Tuning an antibody against a bacterial YdhG-like protein

This site on a bacterial YdhG-like domain-containing protein poses a mixed chemical problem. Acidic and greasy side chains lie side by side on its helices, next to strands and loops with exposed backbone. A binder must cover the nonpolar patches while finding partners for the polar groups it buries.

Target sequence: MQTIEDYIYGFEGDQQEVLLYFHDVLTSFPAVTPKIRYKIPFYYQNTWVCYLNPVKPDKIAICFLRGYEMSNEQGLLESKGRKQVLSAEFASVDEIPKKLMNEIINEALFLDETVPYKPKRNNEY

Starting antibody Fv: VH: EVQLVESGGGLVQPDGSLRLSCAVSGYSINSLGLWNWIRQTPGKGLEWVASVGSSGITNYNPSVKGRITISRDGSKNTFYLQMNSLRAEDTAVYYCAKDYLTEYGKYFDVWGQGTLVTVSS VL: DIQLTQSPSSLSASVGDRVTITCRASKSVSKNGNNYMNWYQQKPGRAPKLLIYAASNLQSGVPSRFSGSGSGTDFTLTISSLQPEDFATYYCQQASVWPLTFGQGTKVEIK

Backbone model:
């Protein structure tokens, strides 16, 4: 997979549509750029903000790398046992609560813009 | 070849309304990218006006927010700029443009020919 | 909003001259090694045409006499040996934050 376009159009049906939706929303912010890392799309501003991850059999997760630093006031994000990452999964674009999801994305980008990421010493990874 | 063609310009009275159209060929507006309106005046030069994405997400220059609406019609492969409460400072050549995204950022890679909007004083 | 100020606003030059145009941003347009500054050429009656993207990347089909440099708030477009077809107006444009903004333009005229 060499490009984001090749990655997204390698999926079909609802998974492709969810990928297209989140890609469109994220890259509508001028300084947000996508990169394929670990064979999935990562989205980048000052640091890595989030990534899109396929969830078998039929969902896409949006995963926020600094999720534990976010408010999660909407109650949409879950840890799934991870220490810093919070995510939400969707089987279709119709399932996405678009207003709430936009709030979450804006918070993630604001966090990236205004609060330096300072990884803690070894015991926090 | 991707082509963008503006239409709908013309003379309009102050406080009037006008709708511009951008017909796209050689590429689906339902595909990746932002679809933009950019205007140009001798006094202010180039000014980005609004963008709409394939998902329907919109962004507006604050200078026009509340008076101008960008929209799209995927079935006609066309996007629009609805302008209301027009003022003399809205007189400009209006371009439609498609962005192109790289891992290093975005730029406007394809532009239409422009359509002139004149708001009489 | 990020204001872009180009210098000079206009210049007269002869074919073969080296031309340098600067663009100063009111706030940094660089993030994590990316420079969100683009350069366009515009001839009368025509739409702008991209020359340089991300400060220093030459667009396909643009002659190698065009180059760009800079980071942060200070950016430069250089034409190493001006040709007759280069008499035009040049604009910088930032793609770092909404609203997207352009410089006021630099008109390059024949001397």
């Amino acid at each position: 997979m060499q490009t984001i376009e090749d990655y997204i159009y390698g999926f079909e049906g609802d998974q492709q549509e969810v990928l297209l939706y989140f890609h469109d929303v994220l890259t509508s912010f001028p300084a947000v750029t996508p990169k394929i890392r670990y064979k999935i799309p990562f989205y980048y501003q000052n640091t890595w903000v989030c990534y899109l991850n396929p969830v078998k059999p039929d969902k896409i997760a949006i995963c926020f790398l600094r999720g534990y630093e976010m408010s999660n006031e909407q109650g949409l994000l879950e840890s799934k046992g991870r220490k810093q990452v919070l995510s939400a999964e969707f089987a279709s674009v119709d399932e996405i609560p678009k207003k709430l999801m936009n709030e979450i994305i804006n918070e993630a980008l604001f966090l990236d813009e205004t609060v330096p990421y300072k990884p803690k010493r070894n015991n926090e990874y | 070849e991707v082509q963008l063609v503006e239409s709908g310009g013309g003379l309009v009275q102050p406080d009037g309304s006008l709708r511009l159209s951008c017909a796209v060929s050689g590429y689906s507006i339902n595909s990746l990218g932002l679809w933009n309106w950019i205007r140009q005046t001798p006094g202010k030069g180039l000014e980005w006006v609004a963008s709409v994405g394939s998902s329907g997400i919109t962004n507006y220059n604050p200078s026009v927010k509340g008076r101008i609406t960008i929209s799209r019609d995927g079935s006609k492969n066309t996007f629009y700029l609805q302008m209301n409460s027009l003022r003399a400072e809205d007189t400009a050549v209006y371009y439609c443009a498609k962005d192109y995204l790289t891992e290093y950022g975005k730029y406007f890679d394809v532009w239409g020919q422009g359509t002139l909007v004149t708001v009489s004083s | 909003d990020i204001q872009l100020t180009q210098s000079p606003s206009s210049l007269s030059a002869s074919v073969g001259d080296r031309v340098t145009i600067t663009c100063r941003a009111s706030k940094s347009v660089s993030k994590n090694g990316n420079n969100y500054m683009n350069w366009y050429q515009q001839k009368p009656g025509r739409a702008p045409k991209l020359l340089i993207y991300a400060a220093s990347n030459l667009q396909s089909g643009v002659p190698s006499r065009f180059s760009g440099s800079g980071s942060g708030t200070d950016f430069t477009l250089t034409i190493s040996s001006l040709q007759p077809e280069d008499f035009a107006t040049y604009y910088c444009q930032q793609a770092s934050v909404w609203p997207l903004t352009f410089g006021q333009g630099t008109k390059v005229e024949i001397k």

All structures and binding outcomes here are computed predictions, and none is a laboratory measurement. Binder residues are marked HC (heavy chain) or LC (light chain) and numbered sequentially along each chain; residues without a chain label are the target's. Each trial changes the template, meaning the best design so far, and is compared with it.

1. Problem: What is the predicted consequence of HC S55A, in CDR-H2, for binding? Solution: Predicted binding is essentially unchanged, and the template stays. Serine hydrogen-bonds to D24 through both its hydroxyl and its backbone. Alanine gives up the hydroxyl but keeps the backbone bond and the packing against Y21 and D24, which suggests that the hydroxyl is dispensable.

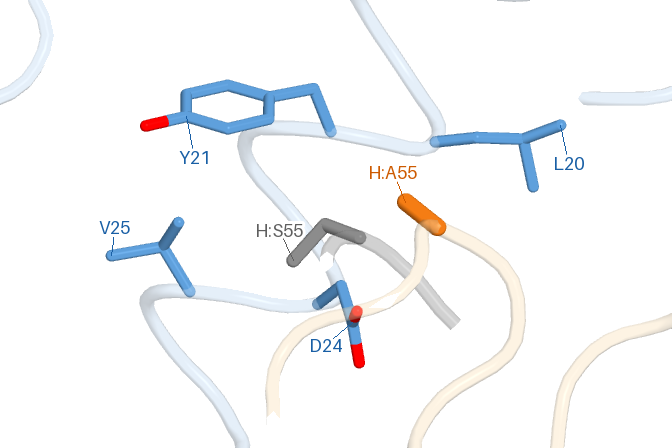
HC S55A beside target L20, Y21, D24 and V25, with the old side chain in gray, the new one in orange and target residues in blue. Here and below, any dashes link polar atoms that lie close in one sampled model; the discussion ignores those that don't recur across predictions.

2. Problem: Report the expected binding outcome of LC L100V, in CDR-L3. Solution: It is likely comparable to the template, which is kept. Leucine rests against P30, whereas the shorter valine makes no steady contact with the target. That nonpolar contact apparently contributes little.

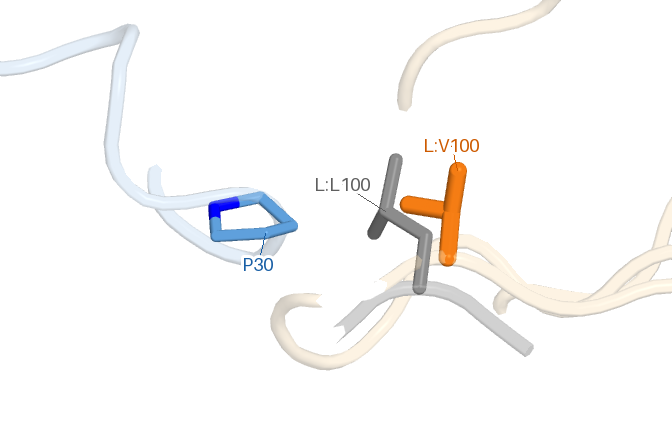
LC L100V near target P30.

3. Problem: How would one expect HC E103I, in CDR-H3, to bind compared with the template? Solution: Far weaker binding is predicted, and the change is dropped. Glutamate lies against K35 while its backbone hydrogen-bonds to T33. With isoleucine, the binder cannot be placed confidently, so no new contacts can be described. A branched, greasy residue may be a poor neighbour for the lysine, or may distort the loop.

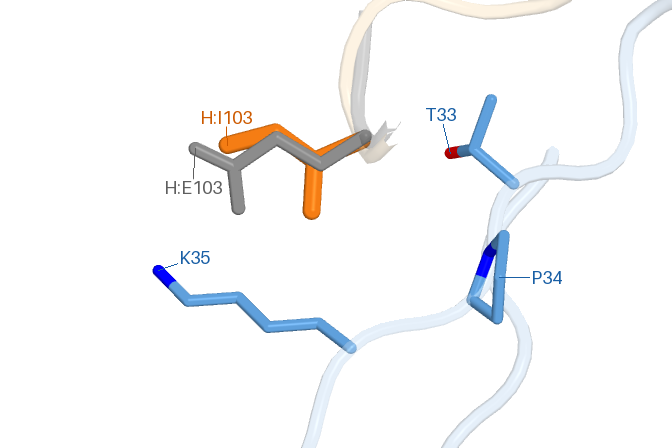
HC E103I with target T33, P34 and K35.

4. Problem: What does HC K106R, in CDR-H3, do to predicted binding? Solution: Predicted binding becomes stronger, and this variant is the new template. Both lysine and arginine hydrogen-bond to the backbone of T27. Elsewhere, HC L32 gains packing against I4 and I8. Arginine's broad, flat end may seat the binder more favorably, although the unchanged local bond does not itself explain the gain.

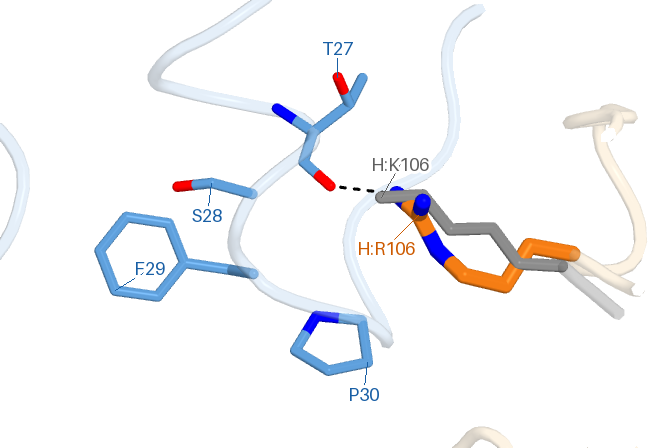
HC K106R with target T27, S28, F29 and P30.

5. Problem: Report the expected binding outcome of HC S54R, in CDR-H2. Solution: It is likely improved, and the change is carried forward. In the template, serine only grazes L20 and D24. Arginine packs against both and reaches E17 to form a salt bridge. Its hydrocarbon stem and positive tip plausibly suit this greasy, acidic helix, enough to outweigh the lost contacts of HC L32 with I4 and HC I57 with D24.

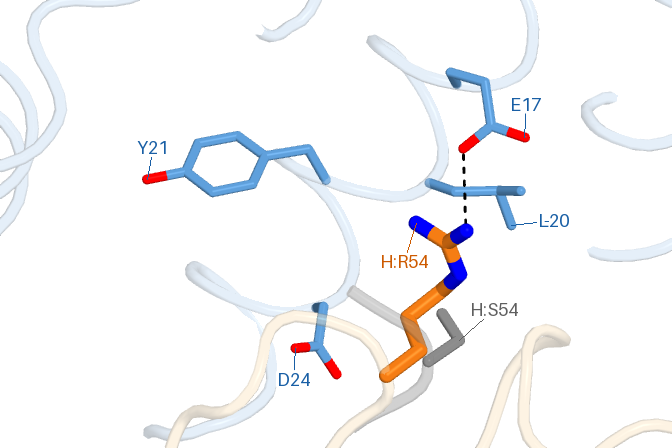
HC S54R with target E17, L20, Y21 and D24.

6. Problem: How would one expect HC N30D, in CDR-H1, to bind? Solution: Comparable binding is predicted, so the template stands. Neither asparagine nor aspartate touches the target steadily. The added negative charge is probably too far from the acidic surface to matter.

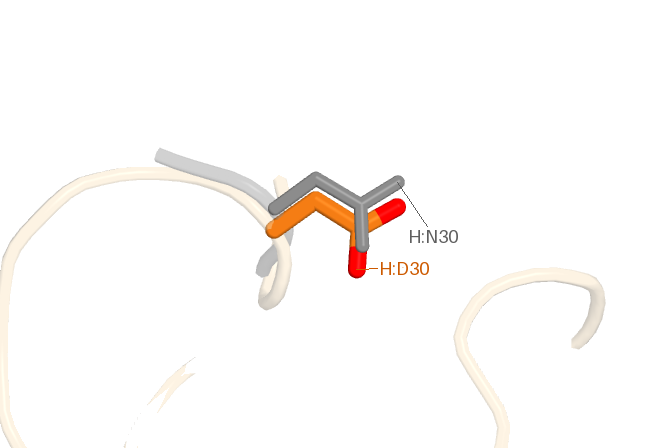
HC N30D, with no target residue near enough to be drawn.

7. Problem: What consequence is predicted for LC W98Q, in CDR-L3? Solution: Predicted binding stays about level, and the change is not kept. Tryptophan hydrogen-bonds to the backbone of S28 and packs against S28 and P30. Glutamine preserves the bond and the P30 contact, losing the packing on S28. Meanwhile, HC R54 trades packing on D24 for a backbone hydrogen bond to it. The large ring seems unnecessary.

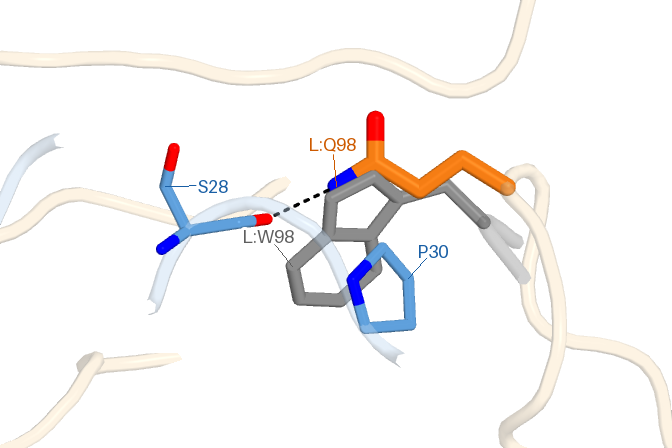
LC W98Q with target S28 and P30.

8. Problem: Report the expected binding outcome of LC W98Y. Solution: It is likely comparable, and tryptophan remains in the template. Tyrosine reproduces the hydrogen bond to the S28 backbone and the packing on S28 and P30. Elsewhere, HC L34 gains contact with S28, HC R54 adds a backbone bond to D24, and HC I57 leaves V25. Tryptophan, glutamine and tyrosine can all donate a hydrogen bond, which may be why they are interchangeable here.

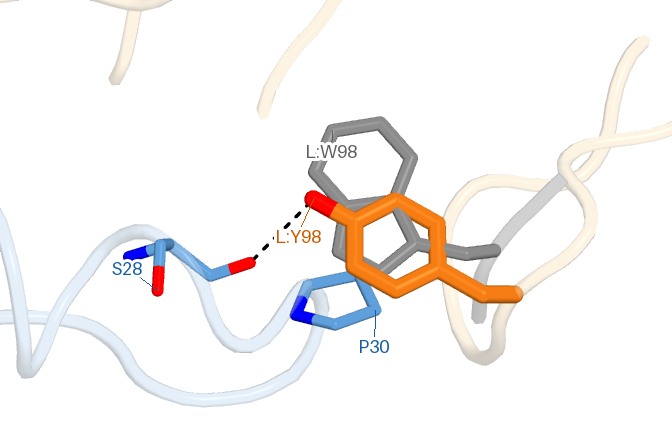
LC W98Y with target S28 and P30.

9. Problem: How would one expect LC L100R to bind compared with the template? Solution: Much weaker binding is predicted, so leucine stays. Arginine hardly reaches P30, on which leucine packs. HC E103 loses its backbone bond to T33, while LC Y36 bonds to T33 and stops packing on A31. Since valine gives up P30 harmlessly, the likelier cause is a long, charged side chain disturbing the neighbouring loops.

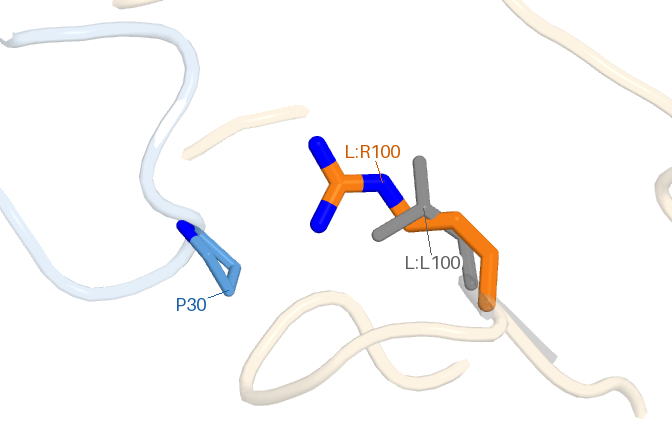
LC L100R near target P30.

10. Problem: What does HC Y100H, in CDR-H3, do to predicted binding? Solution: It makes no appreciable difference to the prediction, and the template is retained. Neither ring holds a steady contact with the target, so a smaller, more polar one presumably has little to disrupt.

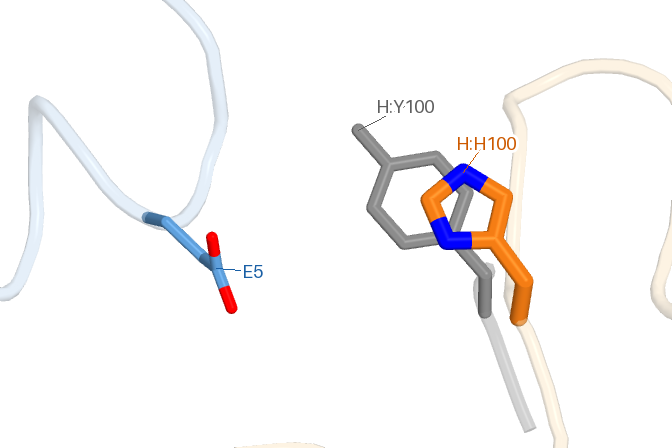
HC Y100H with target E5.

11. Problem: Report the expected binding outcome of LC N32G, in CDR-L1. Solution: It is likely improved, and the variant becomes the template. Asparagine packs on N46 and hydrogen-bonds to its backbone. Glycine uses its own backbone to bond to Y44 and N46. LC K31 also gains contact with N46 and HC E103 forms a salt bridge with K35, though HC R54 stops packing on D24. Removing the side chain probably lets the loop bend and settle closer to the target.

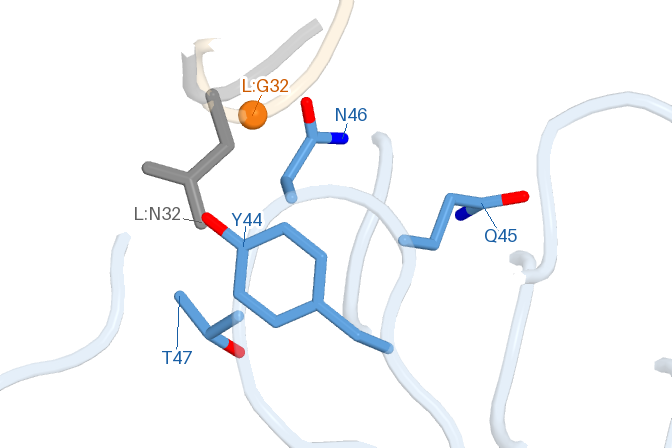
LC N32G with target Y44, Q45, N46 and T47.

12. Problem: How would one expect LC K31Y, in CDR-L1, to bind? Solution: Weaker binding is predicted, and the change is discarded. Lysine lies along A31, Q45 and N46 and forms a salt bridge with E113. Tyrosine packs on A31, Q45 and E113, but loses N46 and cannot pair charges. An aromatic contact seems a poor substitute for the salt bridge.

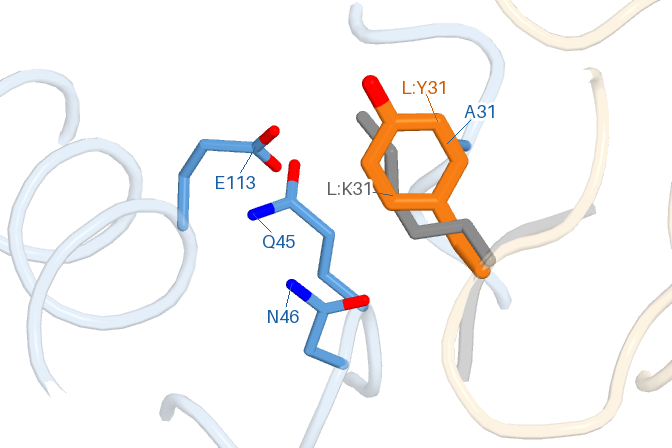
LC K31Y with target A31, Q45, N46 and E113.

13. Problem: What is the predicted consequence of HC S55R for binding? Solution: Predicted binding becomes weaker, so serine is kept. Arginine forms a salt bridge with E17 and packs on Y21, and HC R54 gains a salt bridge with D24. However, position 55 loses its packing and hydrogen bonds with D24. Alanine keeps the backbone bond and is tolerated, so a close fit by a small residue appears to matter more than extra charge pairs.

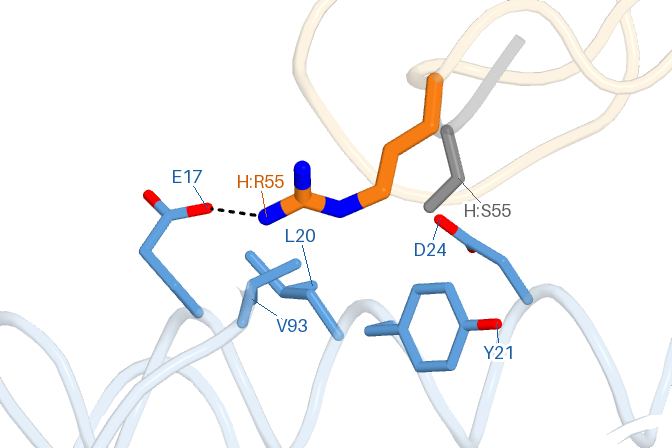
HC S55R with target E17, L20, Y21, D24 and V93.

14. Problem: Report the expected binding outcome of HC T102R, in CDR-H3. Solution: It is likely impaired, and the template stands. Threonine and arginine both merely brush T33 and P34, so the contacts do not explain the loss. An effect on the shape of the loop is one possibility.

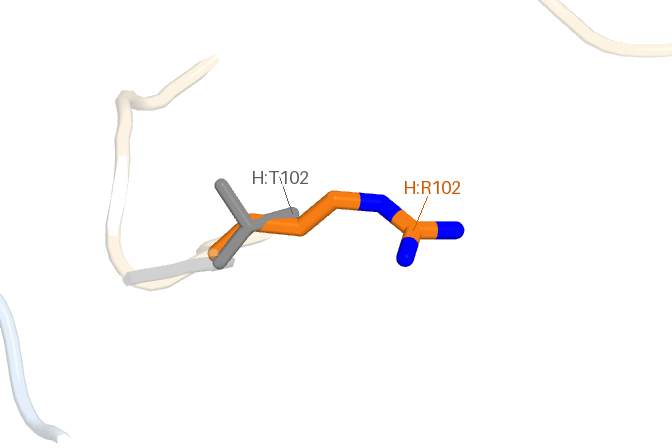
HC T102R, with no target residue close enough to be shown.

15. Problem: How would one expect HC Y104R, in CDR-H3, to bind compared with the template? Solution: Comparable binding is predicted, and the change is not adopted. Both side chains only skim T33. The salt bridge between HC E103 and K35 disappears, as does the packing of LC K31 on Q45 and N46, which suggests that these contacts are not essential.

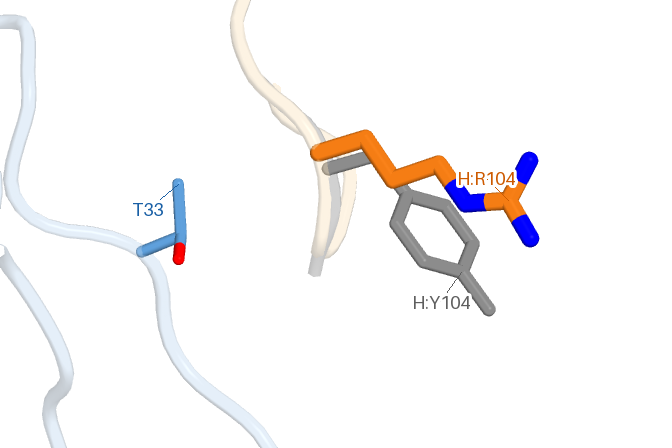
HC Y104R with target T33.

The best design overall carries HC S54R/K106R and LC N32G. It is predicted to bind far better than the starting antibody, with a confidently modelled interface.

Final sequence: VH: EVQLVESGGGLVQPDGSLRLSCAVSGYSINSLGLWNWIRQTPGKGLEWVASVGRSGITNYNPSVKGRITISRDGSKNTFYLQMNSLRAEDTAVYYCAKDYLTEYGRYFDVWGQGTLVTVSS VL: DIQLTQSPSSLSASVGDRVTITCRASKSVSKGGNNYMNWYQQKPGRAPKLLIYAASNLQSGVPSRFSGSGSGTDFTLTISSLQPEDFATYYCQQASVWPLTFGQGTKVEIK

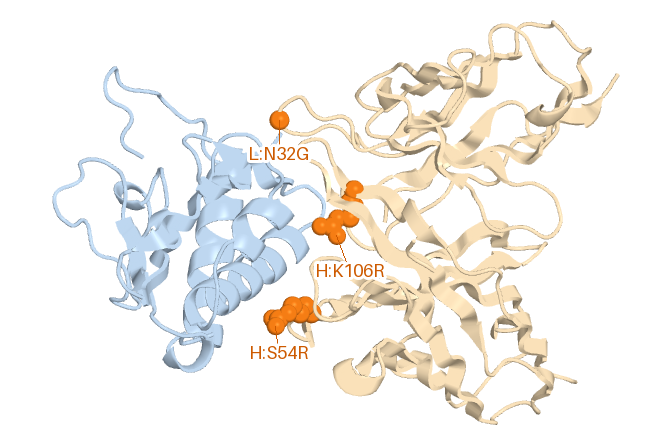
The whole final complex, with the target in pale blue, the binder in pale orange and the side chains that differ from the start as orange spheres.

On the target's helices, the predictions favor arginine at HC 54 to pair with E17 and cover L20, a small residue at HC 55 against D24, and arginine at HC 106 for the T27 backbone. Along the strand, they favor glutamate at HC 103, its backbone bonded to T33 beside K35. On the light chain, they favor lysine at LC 31 facing E113, glycine at LC 32 against Y44 and N46, and a modest nonpolar residue at LC 100. Each of the hydrogen-bond donors tried at LC 98 serves for the S28 backbone.

Other modelled contacts go untested: HC L32, I57 and L101 supply nonpolar packing, HC Y27 bonds to E5, and LC Y36 bonds to the A31 backbone. The predictions disfavor isoleucine at HC 103, tyrosine at LC 31, and arginine at HC 55, HC 102 or LC 100. Despite the target's acidic residues, positive charge appears to help only where it reaches a partner without displacing the backbone hydrogen bonds around it.